The target is an Hcp family effector of the bacterial type VI secretion system. The binder, a nanobody, faces a site made of several strands and their neighbouring loops.

Target sequence: MSMPTYLTIIGEKQKLITGGCSSLESIGNNYQLGREDQILVESFDQHFGRPQGAQSGHRIHGPFTITKMLDKSTPLLFEAWRTGETLSLCTLDWYRVSPGGFQEHYFTMVYKDALITDIHISMPRWRDPAVAHITPLETVTFTYRTIASTHETCGTMGSDYWDEGTSA

Starting nanobody: EVQLVESGGGLVQPGGSLRLSCAASGRTFEILYFGWFRQAPGQEREFVALINPSGLRTDYSDSAKGRFTISRDNAKNTVYLQMNSLKPEDTGVYFCAASRHLDRGFRYWGQGTQVTVSS

Backbone model:
Amino acid sequence: MSMPTYLTIIGEKQKLITGGCSSLESIGNNYQLGREDQILVESFDQHFGRPQGAQSGHRIHGPFTITKMLDKSTPLLFEAWRTGETLSLCTLDWYRVSPGGFQEHYFTMVYKDALITDIHISMPRWRDPAVAHITPLETVTFTYRTIASTHETCGTMGSDYWDEGTSA
Amino acid sequence: EVQLVESGGGLVQPGGSLRLSCAASGRTFEILYFGWFRQAPGQEREFVALINPSGLRTDYSDSAKGRFTISRDNAKNTVYLQMNSLKPEDTGVYFCAASRHLDRGFRYWGQGTQVTVSS
Repeated sequence: MSMPTYLTIIGEKQKLITGGCSSLESIGNNYQLGREDQILVESFDQHFGRPQGAQSGHRIHGPFTITKMLDKSTPLLFEAWRTGETLSLCTLDWYRVSPGGFQEHYFTMVYKDALITDIHISMPRWRDPAVAHITPLETVTFTYRTIASTHETCGTMGSDYWDEGTSA
Repeated sequence: EVQLVESGGGLVQPGGSLRLSCAASGRTFEILYFGWFRQAPGQEREFVALINPSGLRTDYSDSAKGRFTISRDNAKNTVYLQMNSLKPEDTGVYFCAASRHLDRGFRYWGQGTQVTVSS
């Protein structure tokens, strides 16, 4: 069974941008006790590739994209986008249900020196029965200078740099 | 990896005050939960106080409520425990602890600082 993913963002100017963003004041009945300072991530997407047909082409990084509810971080993410604020650290924490029914942090993605490249906010027509159950969502797209992933239980790691697909 | 170094312990009279400090290094301080625990000789380590990354949530043990205050200074990468109205029962070794998550308790621990409350 899938568990939510949580995102923490540190900006060079604003510092802990996600502070309090999942508190009761911020997201109401969706608040996450013990996760108040992290964005509750509704979905995550990222793709990496190499040009097709190339025998040894350079690596091509893509941005990562999340969807989230409107919360306390929403105006701060707008400010970060508006000013081009470098996000010195973005950490994604993945959870799963362990065999004993306990929430287990098993995977981490860390991005350094990220930038917000796009923010899309939408609310479906609430009077339309087909979509009335869909809450307003904010979709945020980030680029980054470095990426690292860790499987916390197994201890495996991988990392790379975005810069022109060149390995450090 | 997080490294924690406590300081500020010592001998104090009942009713006195002490401020413990915990200097943290190794990982971004701003994403960590911090806590204080204490252990008297022959007893199990017990929870004293906890502070979340933003500082918006603090929790205290029943014995600490109203007398102790946990705080954090992100600019100095330091966590504090202000202890007022100290009692002989507060004697013990005080440990700073940190973790990115509290799902299974605290992961990183300092070596502790001795607090002795004696008349």

All structures and binding changes here are computed, not measured. Numbering runs sequentially along each chain, rather than by an antibody scheme. Target residues are always labelled as such, and the rest are the binder's. Each mutant is built on and compared with the template, the best design so far.

## Mutant 1: position 52

With aspartate in place of Asn52, predicted affinity is compromised. In CDR2, Asn52 only grazes target Asp37, and the mutant cannot be placed reliably. Repulsion between neighbouring carboxylates is a plausible cause. Asn52 stays.

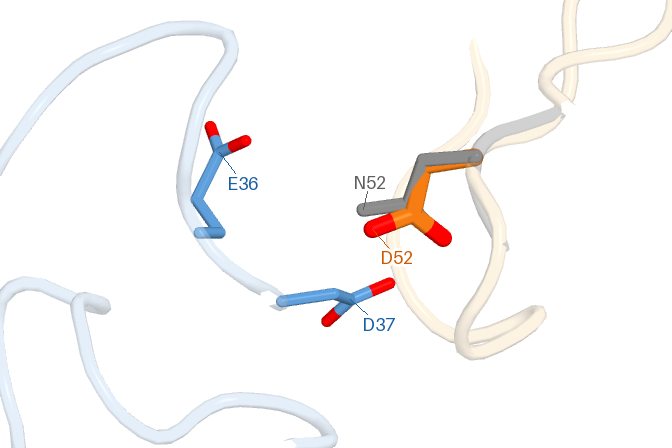
Aspartate (orange) in place of Asn52 (gray), overlaid on the template's pose beside target Glu36 and Asp37 (blue). Here and below, any dashes link polar atoms that lie close in one sampled model; a bond that most other predictions lack is treated as absent in the text.

## Mutant 2: position 31

With alanine in place of Ile31, computed affinity increases over the template. In CDR1, isoleucine rests against target Thr8, Ile10 and Leu89, whereas alanine just brushes the first two. Reduced contact does not explain the gain, though the branched side chain may have crowded this surface. Ala31 is kept.

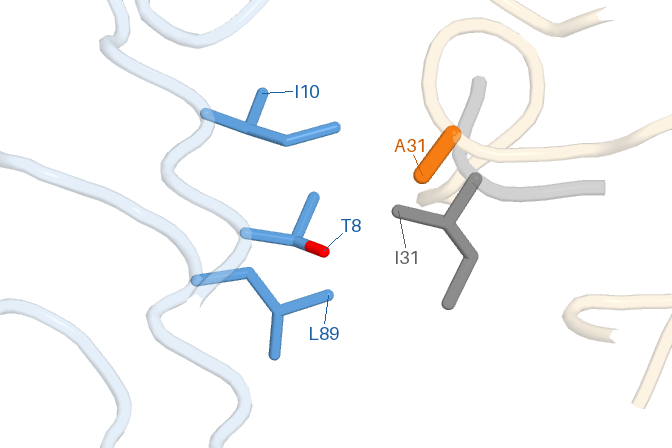
Alanine in place of Ile31, near target Thr8, Ile10 and Leu89.

## Mutant 3: position 103

If the binder takes asparagine in place of Asp103, engagement will likely be severely impaired. In CDR3, aspartate forms a salt bridge with target Arg35, and both hydrogen-bonds to and lies against target Tyr95. The mutant has no dependable pose. Asparagine is similar in size but neutral, suggesting that the charge matters. Asp103 stays.

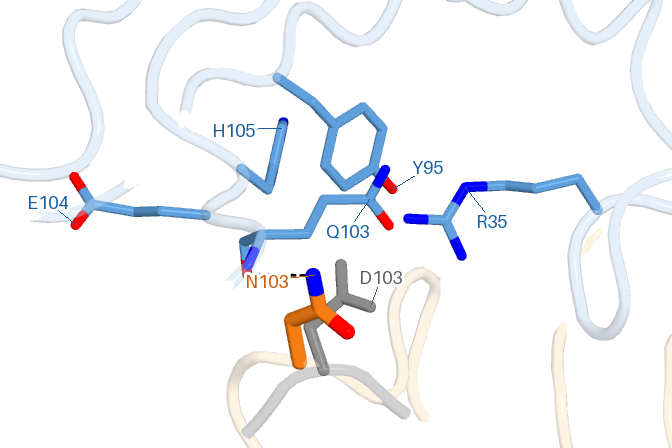
Asparagine in place of Asp103, near target Arg35 and Tyr95.

## Mutant 4: positions 27 and 52

Modelling suggests that, with tryptophan in place of Arg27 and serine in place of Asn52, the binder gains affinity. In CDR1, Arg27 sits near the likewise positive target Lys112, while tryptophan lies against target Leu89. Ser52 still only grazes target Asp37. Trading repulsion for hydrophobic contact could help, but neither change is tested alone. Both enter the template.

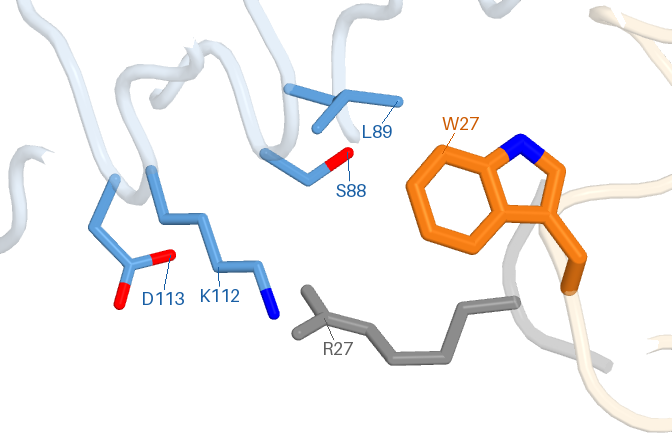
Tryptophan in place of Arg27, near target Leu89 and Lys112.

## Mutant 5: position 54

Asparagine in place of Ser54 probably means a large loss of affinity. This CDR2 serine nestles against target Gly19 and hydrogen-bonds to target Asp37 through both backbone and side chain. The mutant finds no convincing placement, perhaps because an amide cannot fit where the small hydroxyl does. Ser54 stays.

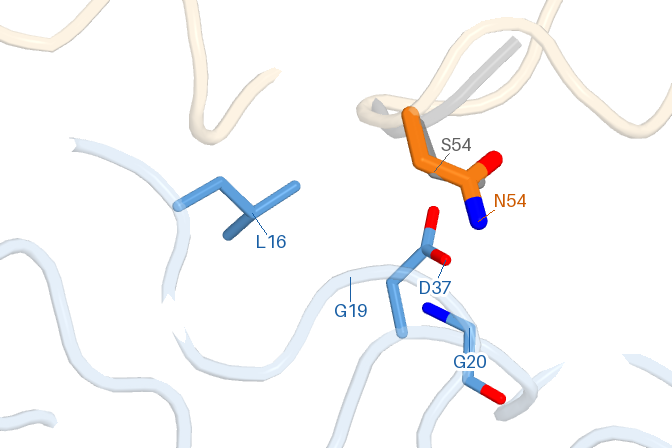
Asparagine in place of Ser54, overlaid on the template's pose near target Gly19 and Asp37.

## Mutant 6: position 57

Phenylalanine in place of Arg57 leaves predicted affinity compromised. In the template, this CDR2 arginine skims target Gly34 and Glu36. The ring presses against target Leu33 and Glu36, and Ser52 gains a hydrogen bond to target Asp37. These added contacts do not explain the loss, but an acidic loop may prefer a positive neighbour. Arg57 stays.

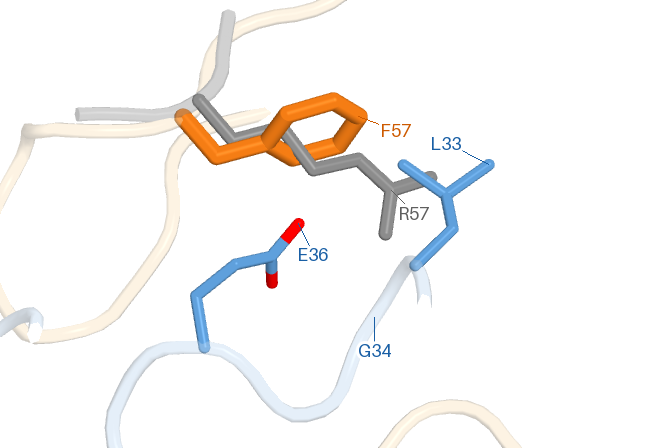
Phenylalanine in place of Arg57, near target Leu33 and Glu36.

## Mutant 7: position 28

Modelled affinity increases with tyrosine in place of Thr28. In CDR1, threonine contacts target Ile10. Tyrosine instead lies against target Ser88 and Leu89 and hydrogen-bonds to that serine's backbone. The ring plausibly covers this strand better, and Tyr28 joins the template.

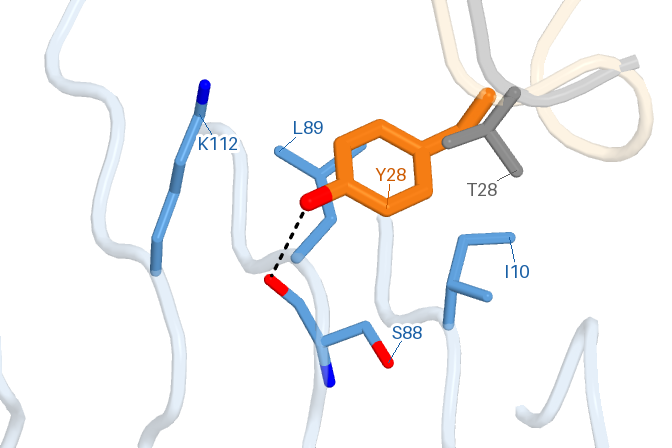
Tyrosine in place of Thr28, near target Ile10, Ser88 and Leu89.

## Mutant 8: positions 27 and 31

If the binder takes arginine in place of Trp27 and isoleucine in place of Ala31, engagement will likely be impaired. Position 27 loses its hold on target Leu89, while Ile31 adds target Thr8 and Leu89 to alanine's contact with target Ile10. Tyr28 also lets go of target Ser88, hinting that these CDR1 positions influence one another. Neither reversion is kept.

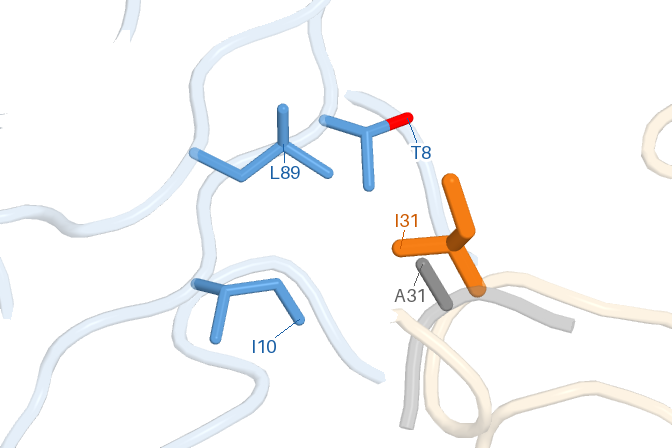
Isoleucine in place of Ala31, near target Thr8, Ile10 and Leu89.

## Mutant 9: position 28

Modelling suggests that leucine in place of Tyr28 costs affinity. Leucine contacts target Ile10 and Leu89 but gives up tyrosine's packing and hydrogen bond at target Ser88. Hydrophobicity alone seems insufficient, and Tyr28 stays.

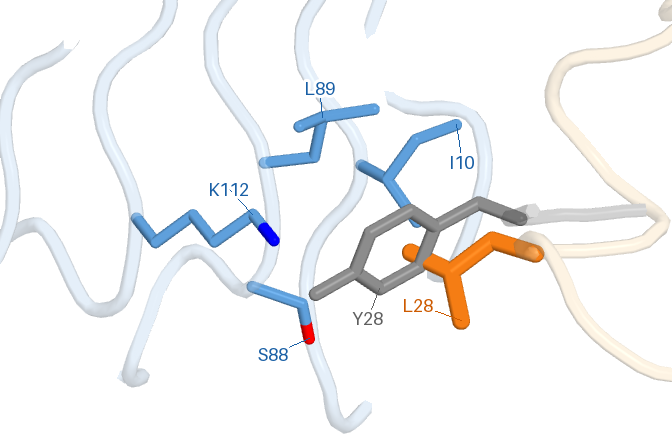
Leucine in place of Tyr28, near target Ile10, Ser88 and Leu89.

## Mutant 10: positions 28 and 52

Tryptophan in place of Tyr28, with glycine in place of Ser52, probably makes no real difference to affinity. Tryptophan keeps contact with target Ser88 and Leu89, hydrogen-bonds to that serine, and also reaches target Ile10 and Lys112. Gly52, like serine, hardly meets target Asp37, while Arg100 loses its salt bridge to target Asp93. Gains and losses may cancel. The template stands.

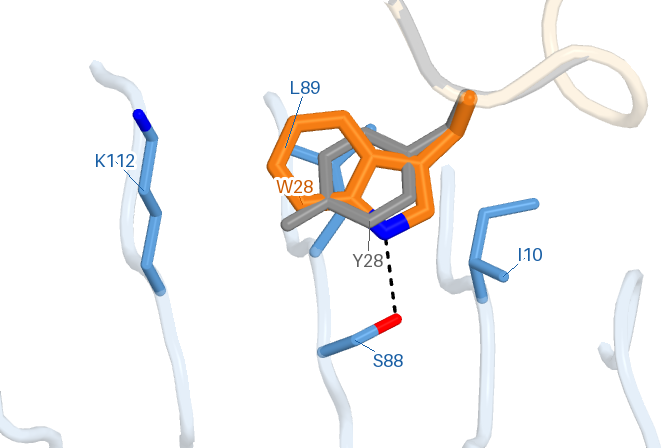
Tryptophan in place of Tyr28, near target Ile10, Ser88, Leu89 and Lys112.

## Mutant 11: positions 27 and 52

With phenylalanine in place of Trp27 and methionine in place of Ser52, predicted affinity is compromised. The smaller ring still meets target Leu89, and methionine presses on target Glu36 and Asp37, where serine made little contact. Arg57 gains a salt bridge to target Glu36, but Tyr28 loses its hydrogen bond to target Ser88. Either change could be responsible, and both are dropped.

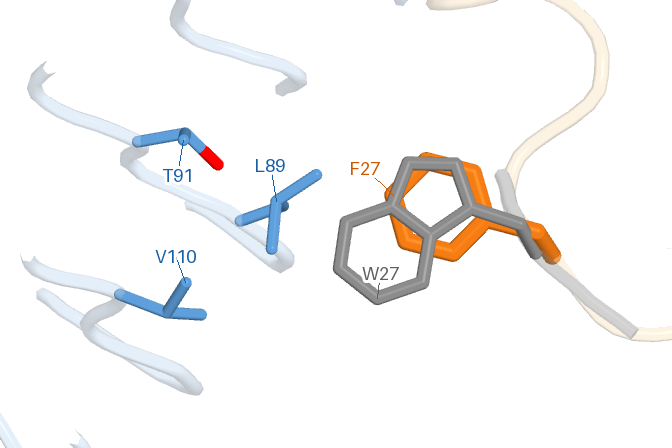
Phenylalanine in place of Trp27, near target Leu89, Thr91 and Val110.

## Mutant 12: position 28

Computed affinity is maintained with phenylalanine in place of Tyr28. The hydrogen bond to the backbone of target Ser88 disappears, but the ring still covers target Ser88 and Leu89. Together with the leucine result, this suggests that the ring matters more than the hydroxyl. The template is unchanged.

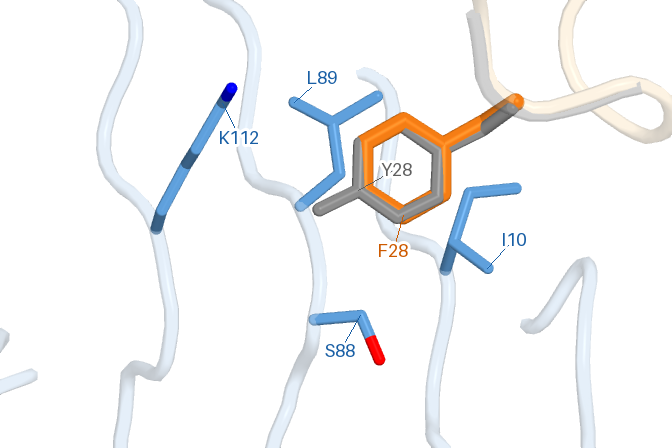
Phenylalanine in place of Tyr28, near target Ser88 and Leu89.

## Mutant 13: positions 28 and 102

If the binder takes tryptophan in place of Tyr28 and asparagine in place of Leu102, engagement will likely be enhanced. Trp28 hydrogen-bonds to target Ser88 and extends tyrosine's packing to target Lys112. In CDR3, Leu102 has no lasting contact, whereas Asn102 hydrogen-bonds to the backbone of target Gly34, leans on target Arg35, and bonds through its own backbone to target Arg35 and Tyr95.

Elsewhere, Ser52 gains a hydrogen bond to target Asp37, and His101 meets target Thr108 and switches a hydrogen bond from target His105 to target Asp93. Tyr33 loses its bond to target Gly34, and Arg100 its salt bridge. Mutant 10 hints that Asn102 contributes, but does not isolate it. Both changes are kept.

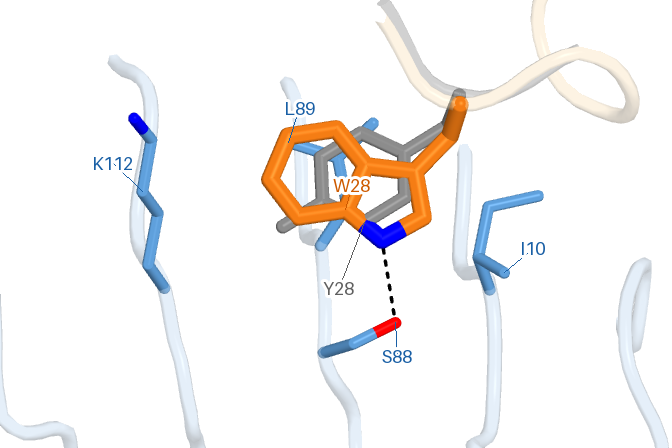
Tryptophan in place of Tyr28, near target Ser88, Leu89 and Lys112.

## Mutant 14: positions 105 and 107

With aspartate in place of Gly105 and glutamate in place of Arg107, modelled affinity increases. Like Gly105, neither new CDR3 residue holds a contact, and Arg107's salt bridge to target Glu152 disappears. His101 settles against target Asp93, Asn102 trades its contacts with target Gly34 and Arg35 for a further hydrogen bond to target Tyr95, and Arg104 nears the like-charged target Arg35. These mixed shifts leave the gain unexplained. Both changes enter the template.

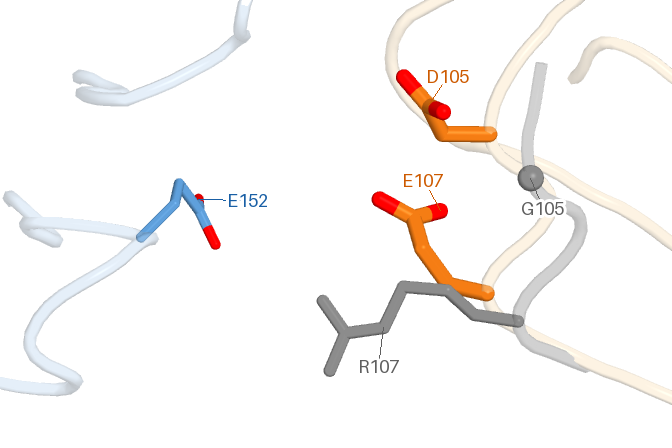
Aspartate in place of Gly105 and glutamate in place of Arg107, with target Glu152.

## Mutant 15: positions 54 and 100

Glutamine in place of Ser54, with lysine in place of Arg100, probably brings a large loss of affinity. In the template, Ser54 holds target Gly19 and Asp37, while Arg100 merely grazes target Asp93. No reliable pose emerges for the mutant. Crowding at position 54 would agree with mutant 5, though lysine may contribute. Neither change is kept.

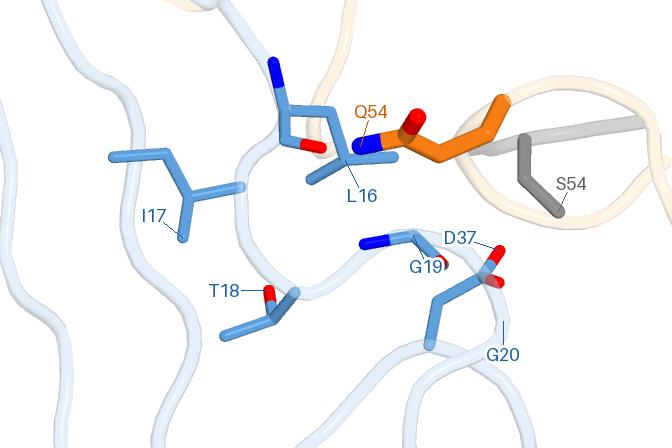
Glutamine in place of Ser54, overlaid on the template's pose near target Gly19 and Asp37.

## What the predictions favor

The best design is mutant 13 plus the changes of mutant 14, carrying Trp27, Trp28, Ala31, Ser52, Asn102, Asp105 and Glu107. Its interface is confidently modelled, and it is predicted to bind far better than the starting nanobody.

Final sequence: EVQLVESGGGLVQPGGSLRLSCAASGWWFEALYFGWFRQAPGQEREFVALISPSGLRTDYSDSAKGRFTISRDNAKNTVYLQMNSLKPEDTGVYFCAASRHNDRDFEYWGQGTQVTVSS

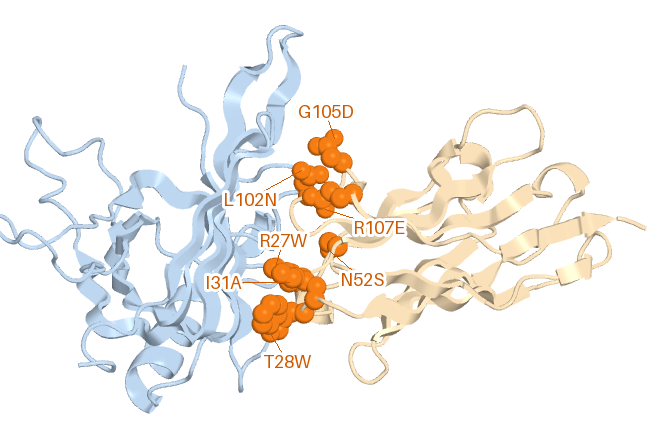
The final complex, with the target pale blue, the binder pale orange and the changed side chains as orange spheres.

In CDR1, the predictions favor aromatic rings over target Ser88 and Leu89, most clearly at position 28, alongside tryptophan at 27 and a small residue at 31. In CDR2, they favor serines at 52 and 54 bonding to target Asp37, and arginine at 57 beside target Glu36. In CDR3, polar His101 and Asn102 engage target Asp93 and Tyr95, and the acidic pair at 105 and 107 is favored without direct contact.

The predictions argue against an acid at 52, leucine at 28, isoleucine at 31 and phenylalanine at 57. They argue most strongly against enlarging Ser54 or neutralizing Asp103, although that aspartate is not among the final design's contacts.